Side chains at the interface of a minibinder and a YbhB/YbcL family protein

Our target is a YbhB/YbcL family Raf kinase inhibitor-like protein from Actinomycetota, possibly a single domain of it: MSAFELTSPAFDHDDELPERFTQDGTDVSPPIRWSGVPDGTAELVLIAENRDADEGVVTHWVVYGILPEETSELPEDMGDQALVQAETFELCQGLNEFDNSGYTGPLPLDERGRHRMFFRLFALDVVLDVPPGITRMELKKAAEGHIIGTAEMVGLA

Our starting design is a minibinder of 65 residues: MDLTRAELIADYREHPERYPVPTATPEERKANRLAFMTGGPFVGETEEQRQARNARFREDDRYFQ

Predicted complex (target, then binder):
Amino acid sequence: MSAFELTSPAFDHDDELPERFTQDGTDVSPPIRWSGVPDGTAELVLIAENRDADEGVVTHWVVYGILPEETSELPEDMGDQALVQAETFELCQGLNEFDNSGYTGPLPLDERGRHRMFFRLFALDVVLDVPPGITRMELKKAAEGHIIGTAEMVGLA
Amino acid sequence: MDLTRAELIADYREHPERYPVPTATPEERKANRLAFMTGGPFVGETEEQRQARNARFREDDRYFQ
Repeated sequence: MSAFELTSPAFDHDDELPERFTQDGTDVSPPIRWSGVPDGTAELVLIAENRDADEGVVTHWVVYGILPEETSELPEDMGDQALVQAETFELCQGLNEFDNSGYTGPLPLDERGRHRMFFRLFALDVVLDVPPGITRMELKKAAEGHIIGTAEMVGLA
Repeated sequence: MDLTRAELIADYREHPERYPVPTATPEERKANRLAFMTGGPFVGETEEQRQARNARFREDDRYFQ
């Protein structure tokens, strides 16, 4: 069984995030790919967060309702809609801590060094019965007790 | 009350007004990003709402552990 892994075709783990995925650029979401999804997984949840901010953990992207039988990747630029309907998949985006649905990228800062943007993928053993556009706290409550695997990668900004 | 994911998605499509999902304009998103960096209010946010939002940042267990 291969390991549960998260990658991007646009940047390597621990590398600098390309400018287009930051507030200095077009601020679109990066492409994400995964493999080795654990047996028994019914839904995947992806969260992008900065864990290095003085304020605490800052959520930049919440994606849920990802059905592993529909897709093993997210394309670049998922947009800002709470419900995403693509050719092969349908999924939800929740609210980030900038009060928007979808992705809001980091603001690259030189004066305090680069921050780590963590992209975390969680495998759940159930499909969550929640609507599009929920908060991270609502999502955490719904997923409690159902996580059976995790994968992560880091981009620097 | 007992709606499935598929039923909730269908209801959202047909009745988006039932789901209070903010739809910020590009200008509002830019203003909110600046407000976030300075601790100020988001567009249209009351002081009470700002305090509640800021309190969420101090919650240590906001991700799945």

The site is broad and rich in loops. The binder's first helix lies against target Leu83, Glu90 and Pro131. The following loop and second helix meet target Phe98, Asp99 and Asn100, while the third helix and tail reach toward target Val57, Arg51 and a hydrophobic patch around Phe122.

Every structure and outcome here is a computer prediction, with nothing measured at the bench. We compare each mutant with the baseline, meaning the best design so far.

We begin with Arg29Asn + Asn32Tyr, in the second helix. Arg29 forms a salt bridge with target Asp80 and rests against Asn100, while Asn32 grazes target Phe98. The pair is predicted to destabilize the complex. The mutant has no reliable modelled placement, so its contacts cannot tell us why.

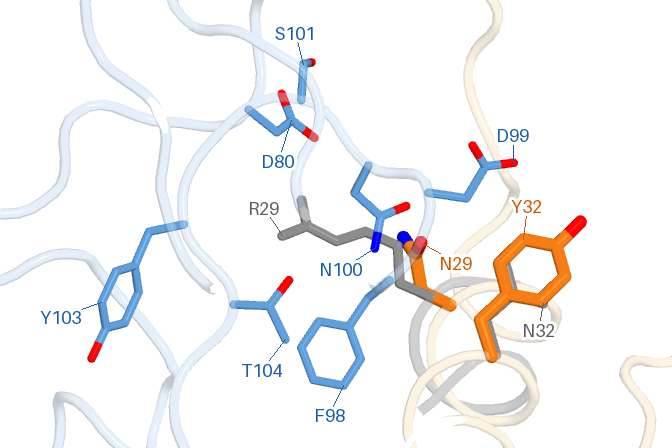
Arg29Asn + Asn32Tyr laid onto the earlier pose near target Asp80, Phe98 and Asn100, with old side chains gray, new ones orange and target residues blue. These views use one predicted model apiece and draw its polar contacts as dashes; a bond that most other predictions lack is treated as absent in the text.

Next is Ala24Ser + Tyr63Asp. Loop residue Ala24 brushes target Asn100, and Tyr63, in the tail, leans on target Arg51. This mutant is predicted to stabilize the complex and becomes our baseline. Ser24 makes only light contact, but Asp63 forms salt bridges with target Arg51 and Arg120 and a backbone hydrogen bond to Lys140. A small polar residue plausibly suits this basic patch, though we cannot separate the two mutations.

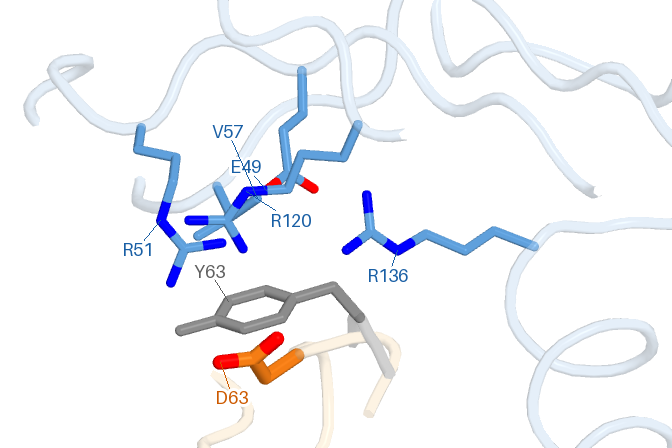
Tyr63Asp beside target Arg51, Arg120 and Arg136.

Now take Arg5Phe + Phe57His. In the first helix, Arg5 hydrogen-bonds to the target backbone at Gly65 and Glu90; in the third, Phe57 lies against target Glu55 and Glu97. Predicted stability is about the same, so the baseline stays. Phe5 settles against target Gly65, Cys92 and Val127, and His57 hydrogen-bonds to target Glu97 and the Glu55 backbone. Gains and losses may cancel.

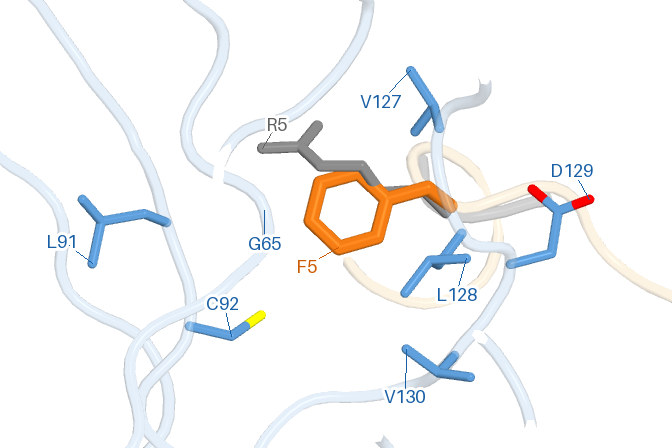
Arg5Phe among target Gly65, Cys92, Val127 and Asp129.

Arg29Leu + Arg62Trp replaces two arginines. Arg29 pairs with target Asp80, while Arg62, in the third helix, pairs with target Glu97 and hydrogen-bonds to the Val57 backbone. The prediction is a destabilized complex. Leu29 retains contact with target Asn100 and Trp62 rests on target Lys140, but the salt bridges are gone. Nonpolar contact apparently fails to make up for the polar interactions, with either mutation possibly responsible.

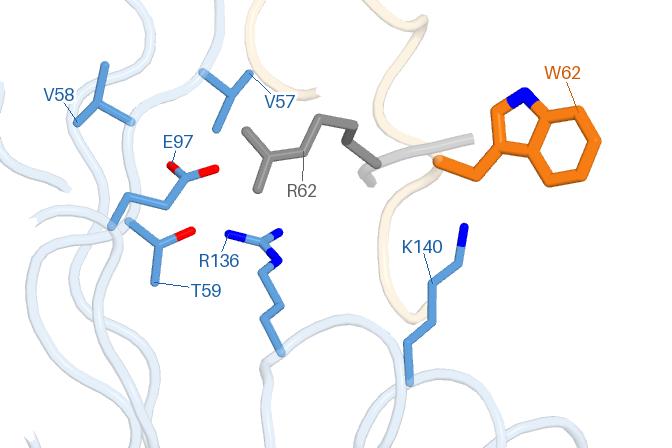
Arg62Trp with target Val57, Glu97, Arg136 and Lys140.

With Phe36Ala, we remove a second-helix ring that touches target Glu55, Val58 and Phe98. This is predicted to stabilize the complex greatly, and we carry it forward. Ala36 still reaches target Val58 and Phe98. Elsewhere, binder Thr23 gains hydrogen bonds to target Asp99, although binder Arg29 loses its salt bridge. The ring was probably too bulky, and a methyl group may let the neighboring binder loop sit better.

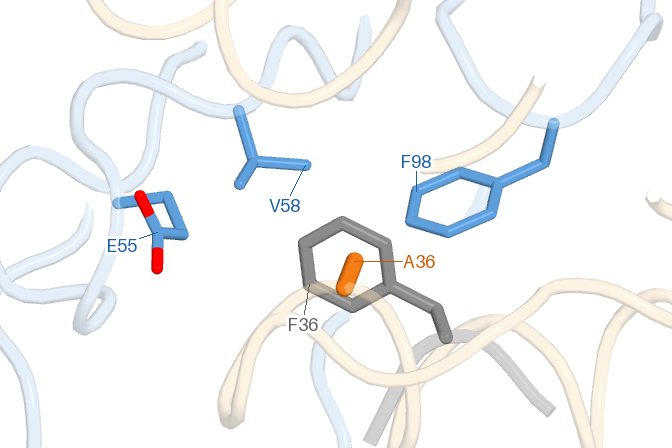
Phe36Ala facing target Glu55, Val58 and Phe98.

Asn54Leu changes a third-helix residue lying against target Glu55. The complex is predicted to be about as stable as before, and we keep Asn54. Leucine touches the same glutamate, while a few polar contacts disappear elsewhere, including the salt bridge from binder Arg58 to target Glu55. The amide itself seems dispensable.

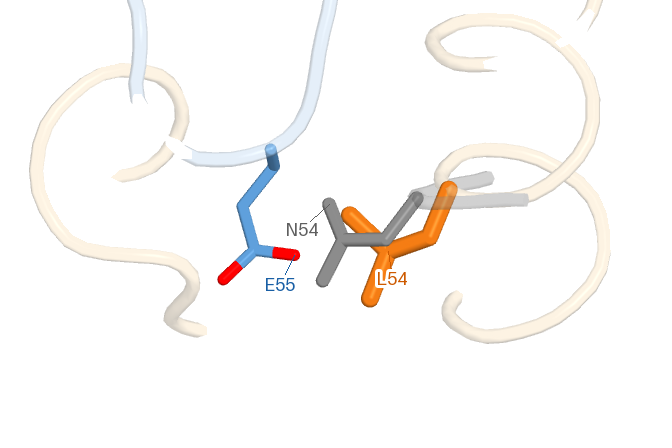
Asn54Leu next to target Glu55.

Consider Asp61Pro + Phe64Ile. Asp61, late in the third helix, holds target Arg51 through a salt bridge and a backbone hydrogen bond. Phe64, in the tail, nestles among target Ile47, Phe122, Leu139 and Ile147. Together the mutations are predicted to destabilize the complex. Pro61 contacts target Arg136 and Met137 instead, and Ile64 stays in the hydrophobic patch but leaves target Ile47 and Leu139. The lost charge pair, proline's backbone constraint or the altered packing could each contribute.

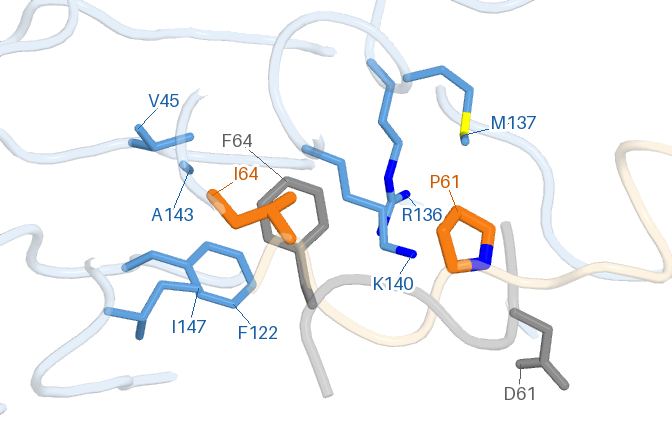
Asp61Pro + Phe64Ile near target Phe122, Arg136, Met137 and Ile147.

Tyr19Leu sits in the loop after the first helix, where the tyrosine rests on target Pro131. Here the computed effect is destabilizing. Leu19 touches target Leu83 and Pro132 instead, while binder Tyr12 loses target Ala82 and Leu83, and binder Pro22 loses target Leu95. Aromatic rings stack well on proline, and this one may also keep its neighbors in place.

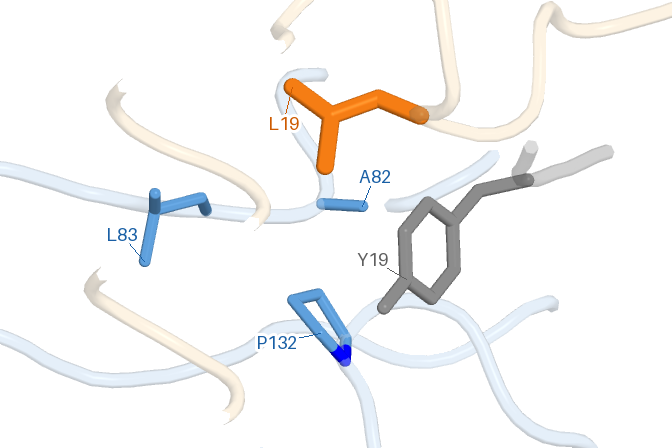
Tyr19Leu near target Ala82, Leu83 and Pro132, with the old binder laid onto the new pose.

We turn to Thr23His + Phe57Arg. Loop residue Thr23 hydrogen-bonds to target Asp99, and Phe57 lies along target Glu55 through Val58 and against Glu97. The pair is predicted to stabilize the complex, so both join the baseline. His23 touches target Asp80 and hydrogen-bonds to Asn100, and binder Ser24 gains a backbone bond to that same asparagine. Arg57 keeps most of the ring's packing while adding hydrogen bonds to the target backbone at Gly56 and Val57. Both sites seem to offer partners for polar side chains, though neither mutation is tested alone.

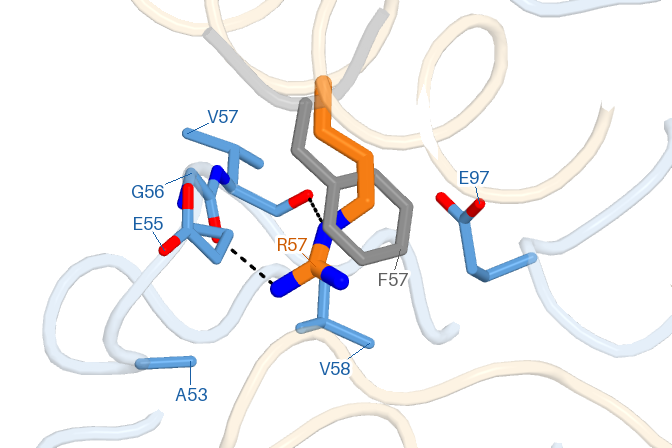
Phe57Arg alongside target Glu55, Gly56, Val57 and Glu97.

In Tyr12Phe + Ser24Thr, the first-helix tyrosine contacts target Ala82, Leu83 and Pro132, and the serine hydrogen-bonds along target Phe98 to Asn100. Predicted stability hardly moves, and neither mutation is kept. Phe12 has the same partners, suggesting that the ring matters more than its hydroxyl. Thr24 preserves most of serine's interactions, apart from the backbone bond with target Asp99.

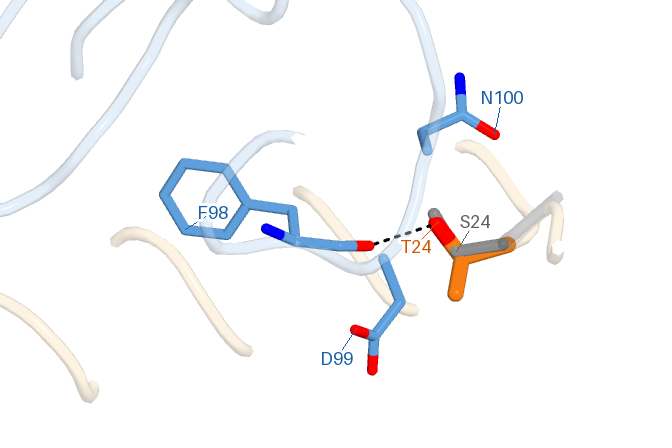
Ser24Thr against target Phe98, Asp99 and Asn100.

Asp63Asn removes a charge from the tail, where the aspartate now pairs with target Arg136 and touches Lys140. The modelled complex is neither appreciably stabilized nor destabilized, so Asp63 remains. Asn63 hydrogen-bonds to the same arginine and keeps the lysine contact. A neutral polar group of similar size appears sufficient here.

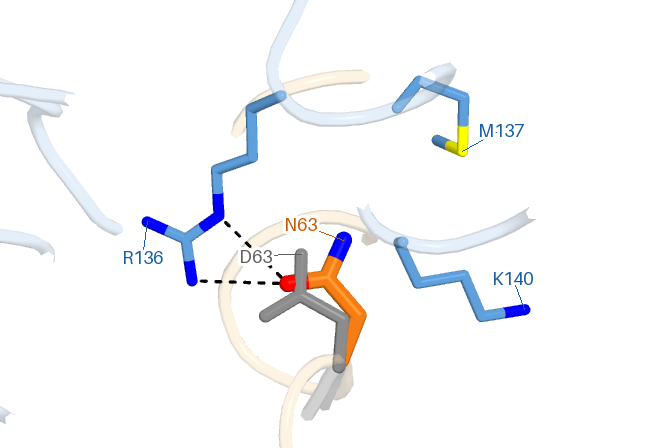
Asp63Asn beside target Arg136, Met137 and Lys140.

Asp61Trp removes a nearby charge, the one paired with target Arg51 next to Val57. This mutation is predicted to destabilize the complex. Tryptophan touches both target residues but loses the salt bridge and backbone hydrogen bond, and binder Arg56 loses its pairing with target Glu97. Since the proline mutant also gave up the bonds to target Arg51, they probably matter.

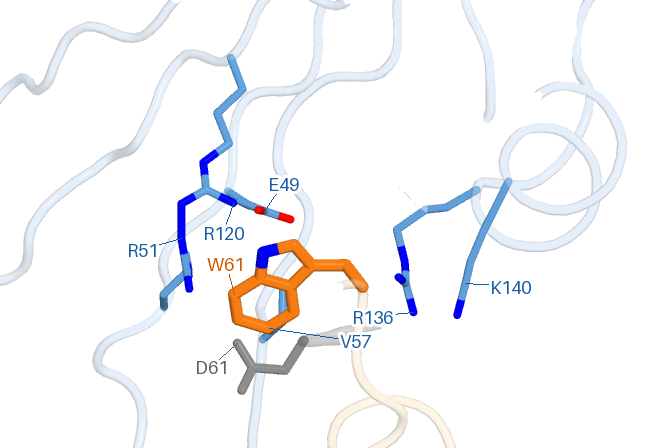
Asp61Trp with target Arg51, Val57 and Arg136.

Val21Phe + Phe64Tyr enlarges a loop residue touching target Ala82 and adds a hydroxyl to the ring in the target's hydrophobic patch. A large destabilization is predicted. Phe21 finds no consistent partner, and Tyr64 abandons the patch for target Arg136. Burying a hydroxyl among nonpolar groups is costly, which could explain that move. However, the binder loop also loses hydrogen bonds at His23 and Ser24, so Phe21 may share the blame.

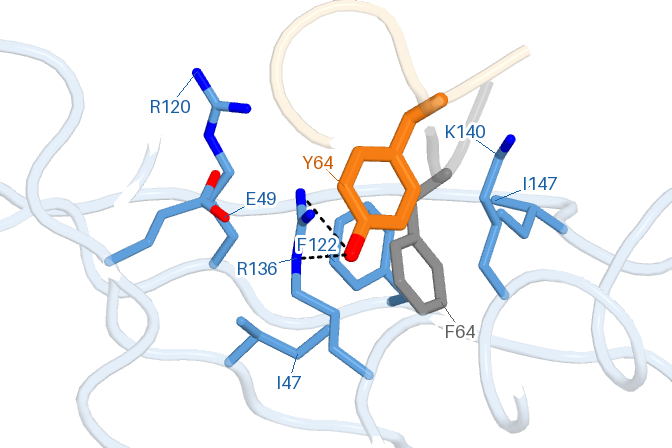
Phe64Tyr with target Ile47, Phe122, Arg136 and Ile147.

Gly39Lys lies just after the second helix, where the glycine only skims target Glu55. It is predicted to destabilize the complex severely. Lys39 makes no lasting contact, the binder shifts, and its His23 and Ser24 lose hydrogen bonds to target Asn100 and Phe98, respectively. Glycine permits backbone angles that other residues resist, so it may be needed to shape this turn.

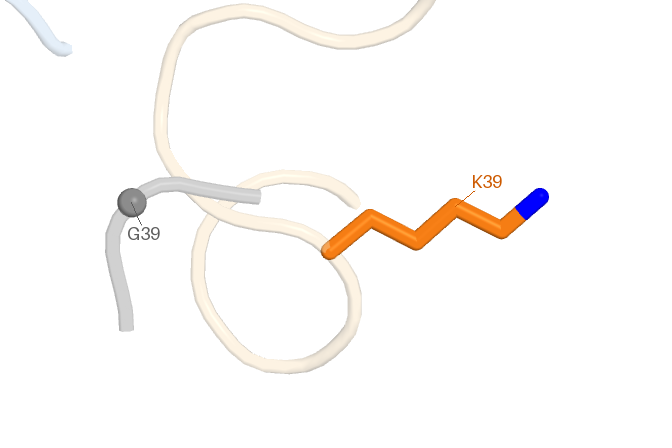
Gly39Lys, with the old binder laid onto the new pose and no target residue near enough to draw.

Then we have Thr38His + Asn54Lys. Thr38, ending the second helix, lightly touches target Asp54 and Glu55, and binder Asn54 rests on that same glutamate. The predicted result is a less stable complex. His38 hydrogen-bonds to target Arg112 and Lys54 pairs with target Glu55, but binder Arg58 and Arg53 lose their salt bridges to target Glu55 and Glu97, respectively. The new interactions may be displacing more useful ones.

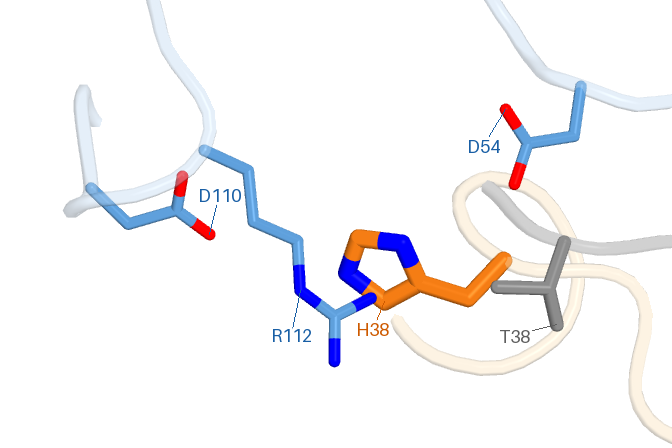
Thr38His near target Asp54, Asp110 and Arg112.

Arg13Met + Ser24Gln changes a first-helix arginine paired with target Glu90 and the serine bonded along target Phe98 to Asn100. This combination is predicted to destabilize the complex strongly. Met13 touches target Leu83 and Gln85 without a salt bridge, Gln24 loses target Asp99, and binder Arg29 and Arg33 shed contacts too. The missing charge, crowding by the longer glutamine, or both may be responsible.

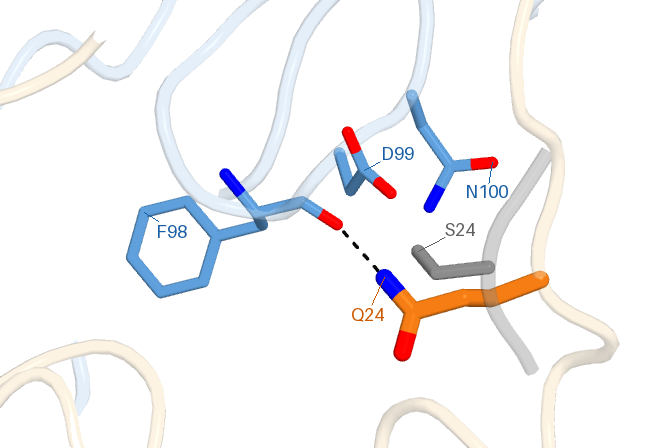
Ser24Gln beside target Phe98, Asp99 and Asn100.

The best design overall carries Thr23His + Ala24Ser + Phe36Ala + Phe57Arg + Tyr63Asp and is predicted to form a far more stable complex than the start: MDLTRAELIADYREHPERYPVPHSTPEERKANRLAAMTGGPFVGETEEQRQARNARRREDDRDFQ

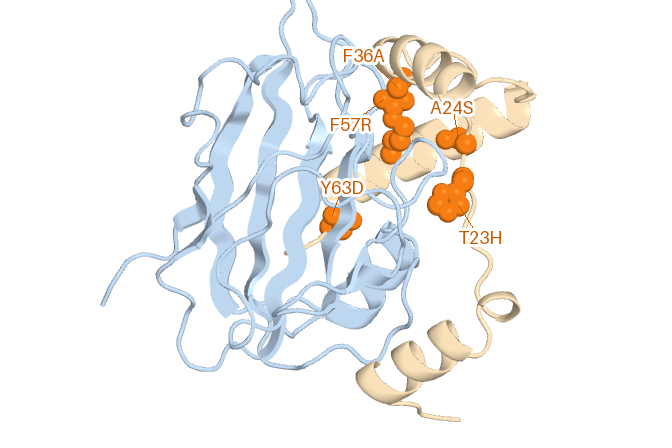
The whole final complex, with the target pale blue, the binder pale orange and side chains that differ from the start as orange spheres.

So what does this target want from a binder? The clearest evidence comes from single mutations. The predictions favor a small side chain at binder position 36, against target Val58 and Phe98; an aromatic ring at 19, on target Pro131; aspartate at 61, facing target Arg51; and glycine at 39. They disfavor bulk at 36 and lysine in place of that glycine.

Paired mutations give less certain advice. They favor phenylalanine at binder position 64 in the hydrophobic patch, arginines at 13 and 29, and histidine at 23 together with arginine at 57 to hydrogen-bond with the target's loops. Small polar residues suit binder positions 24 and 63, with serine or threonine at the former and aspartate or asparagine at the latter. Position 12 accepts tyrosine or phenylalanine.

Above all, the predictions favor preserving fit. Avoid disturbing the binder loop along target Phe98 to Asn100 or putting a hydroxyl into the hydrophobic patch, and weigh each new contact against those it displaces.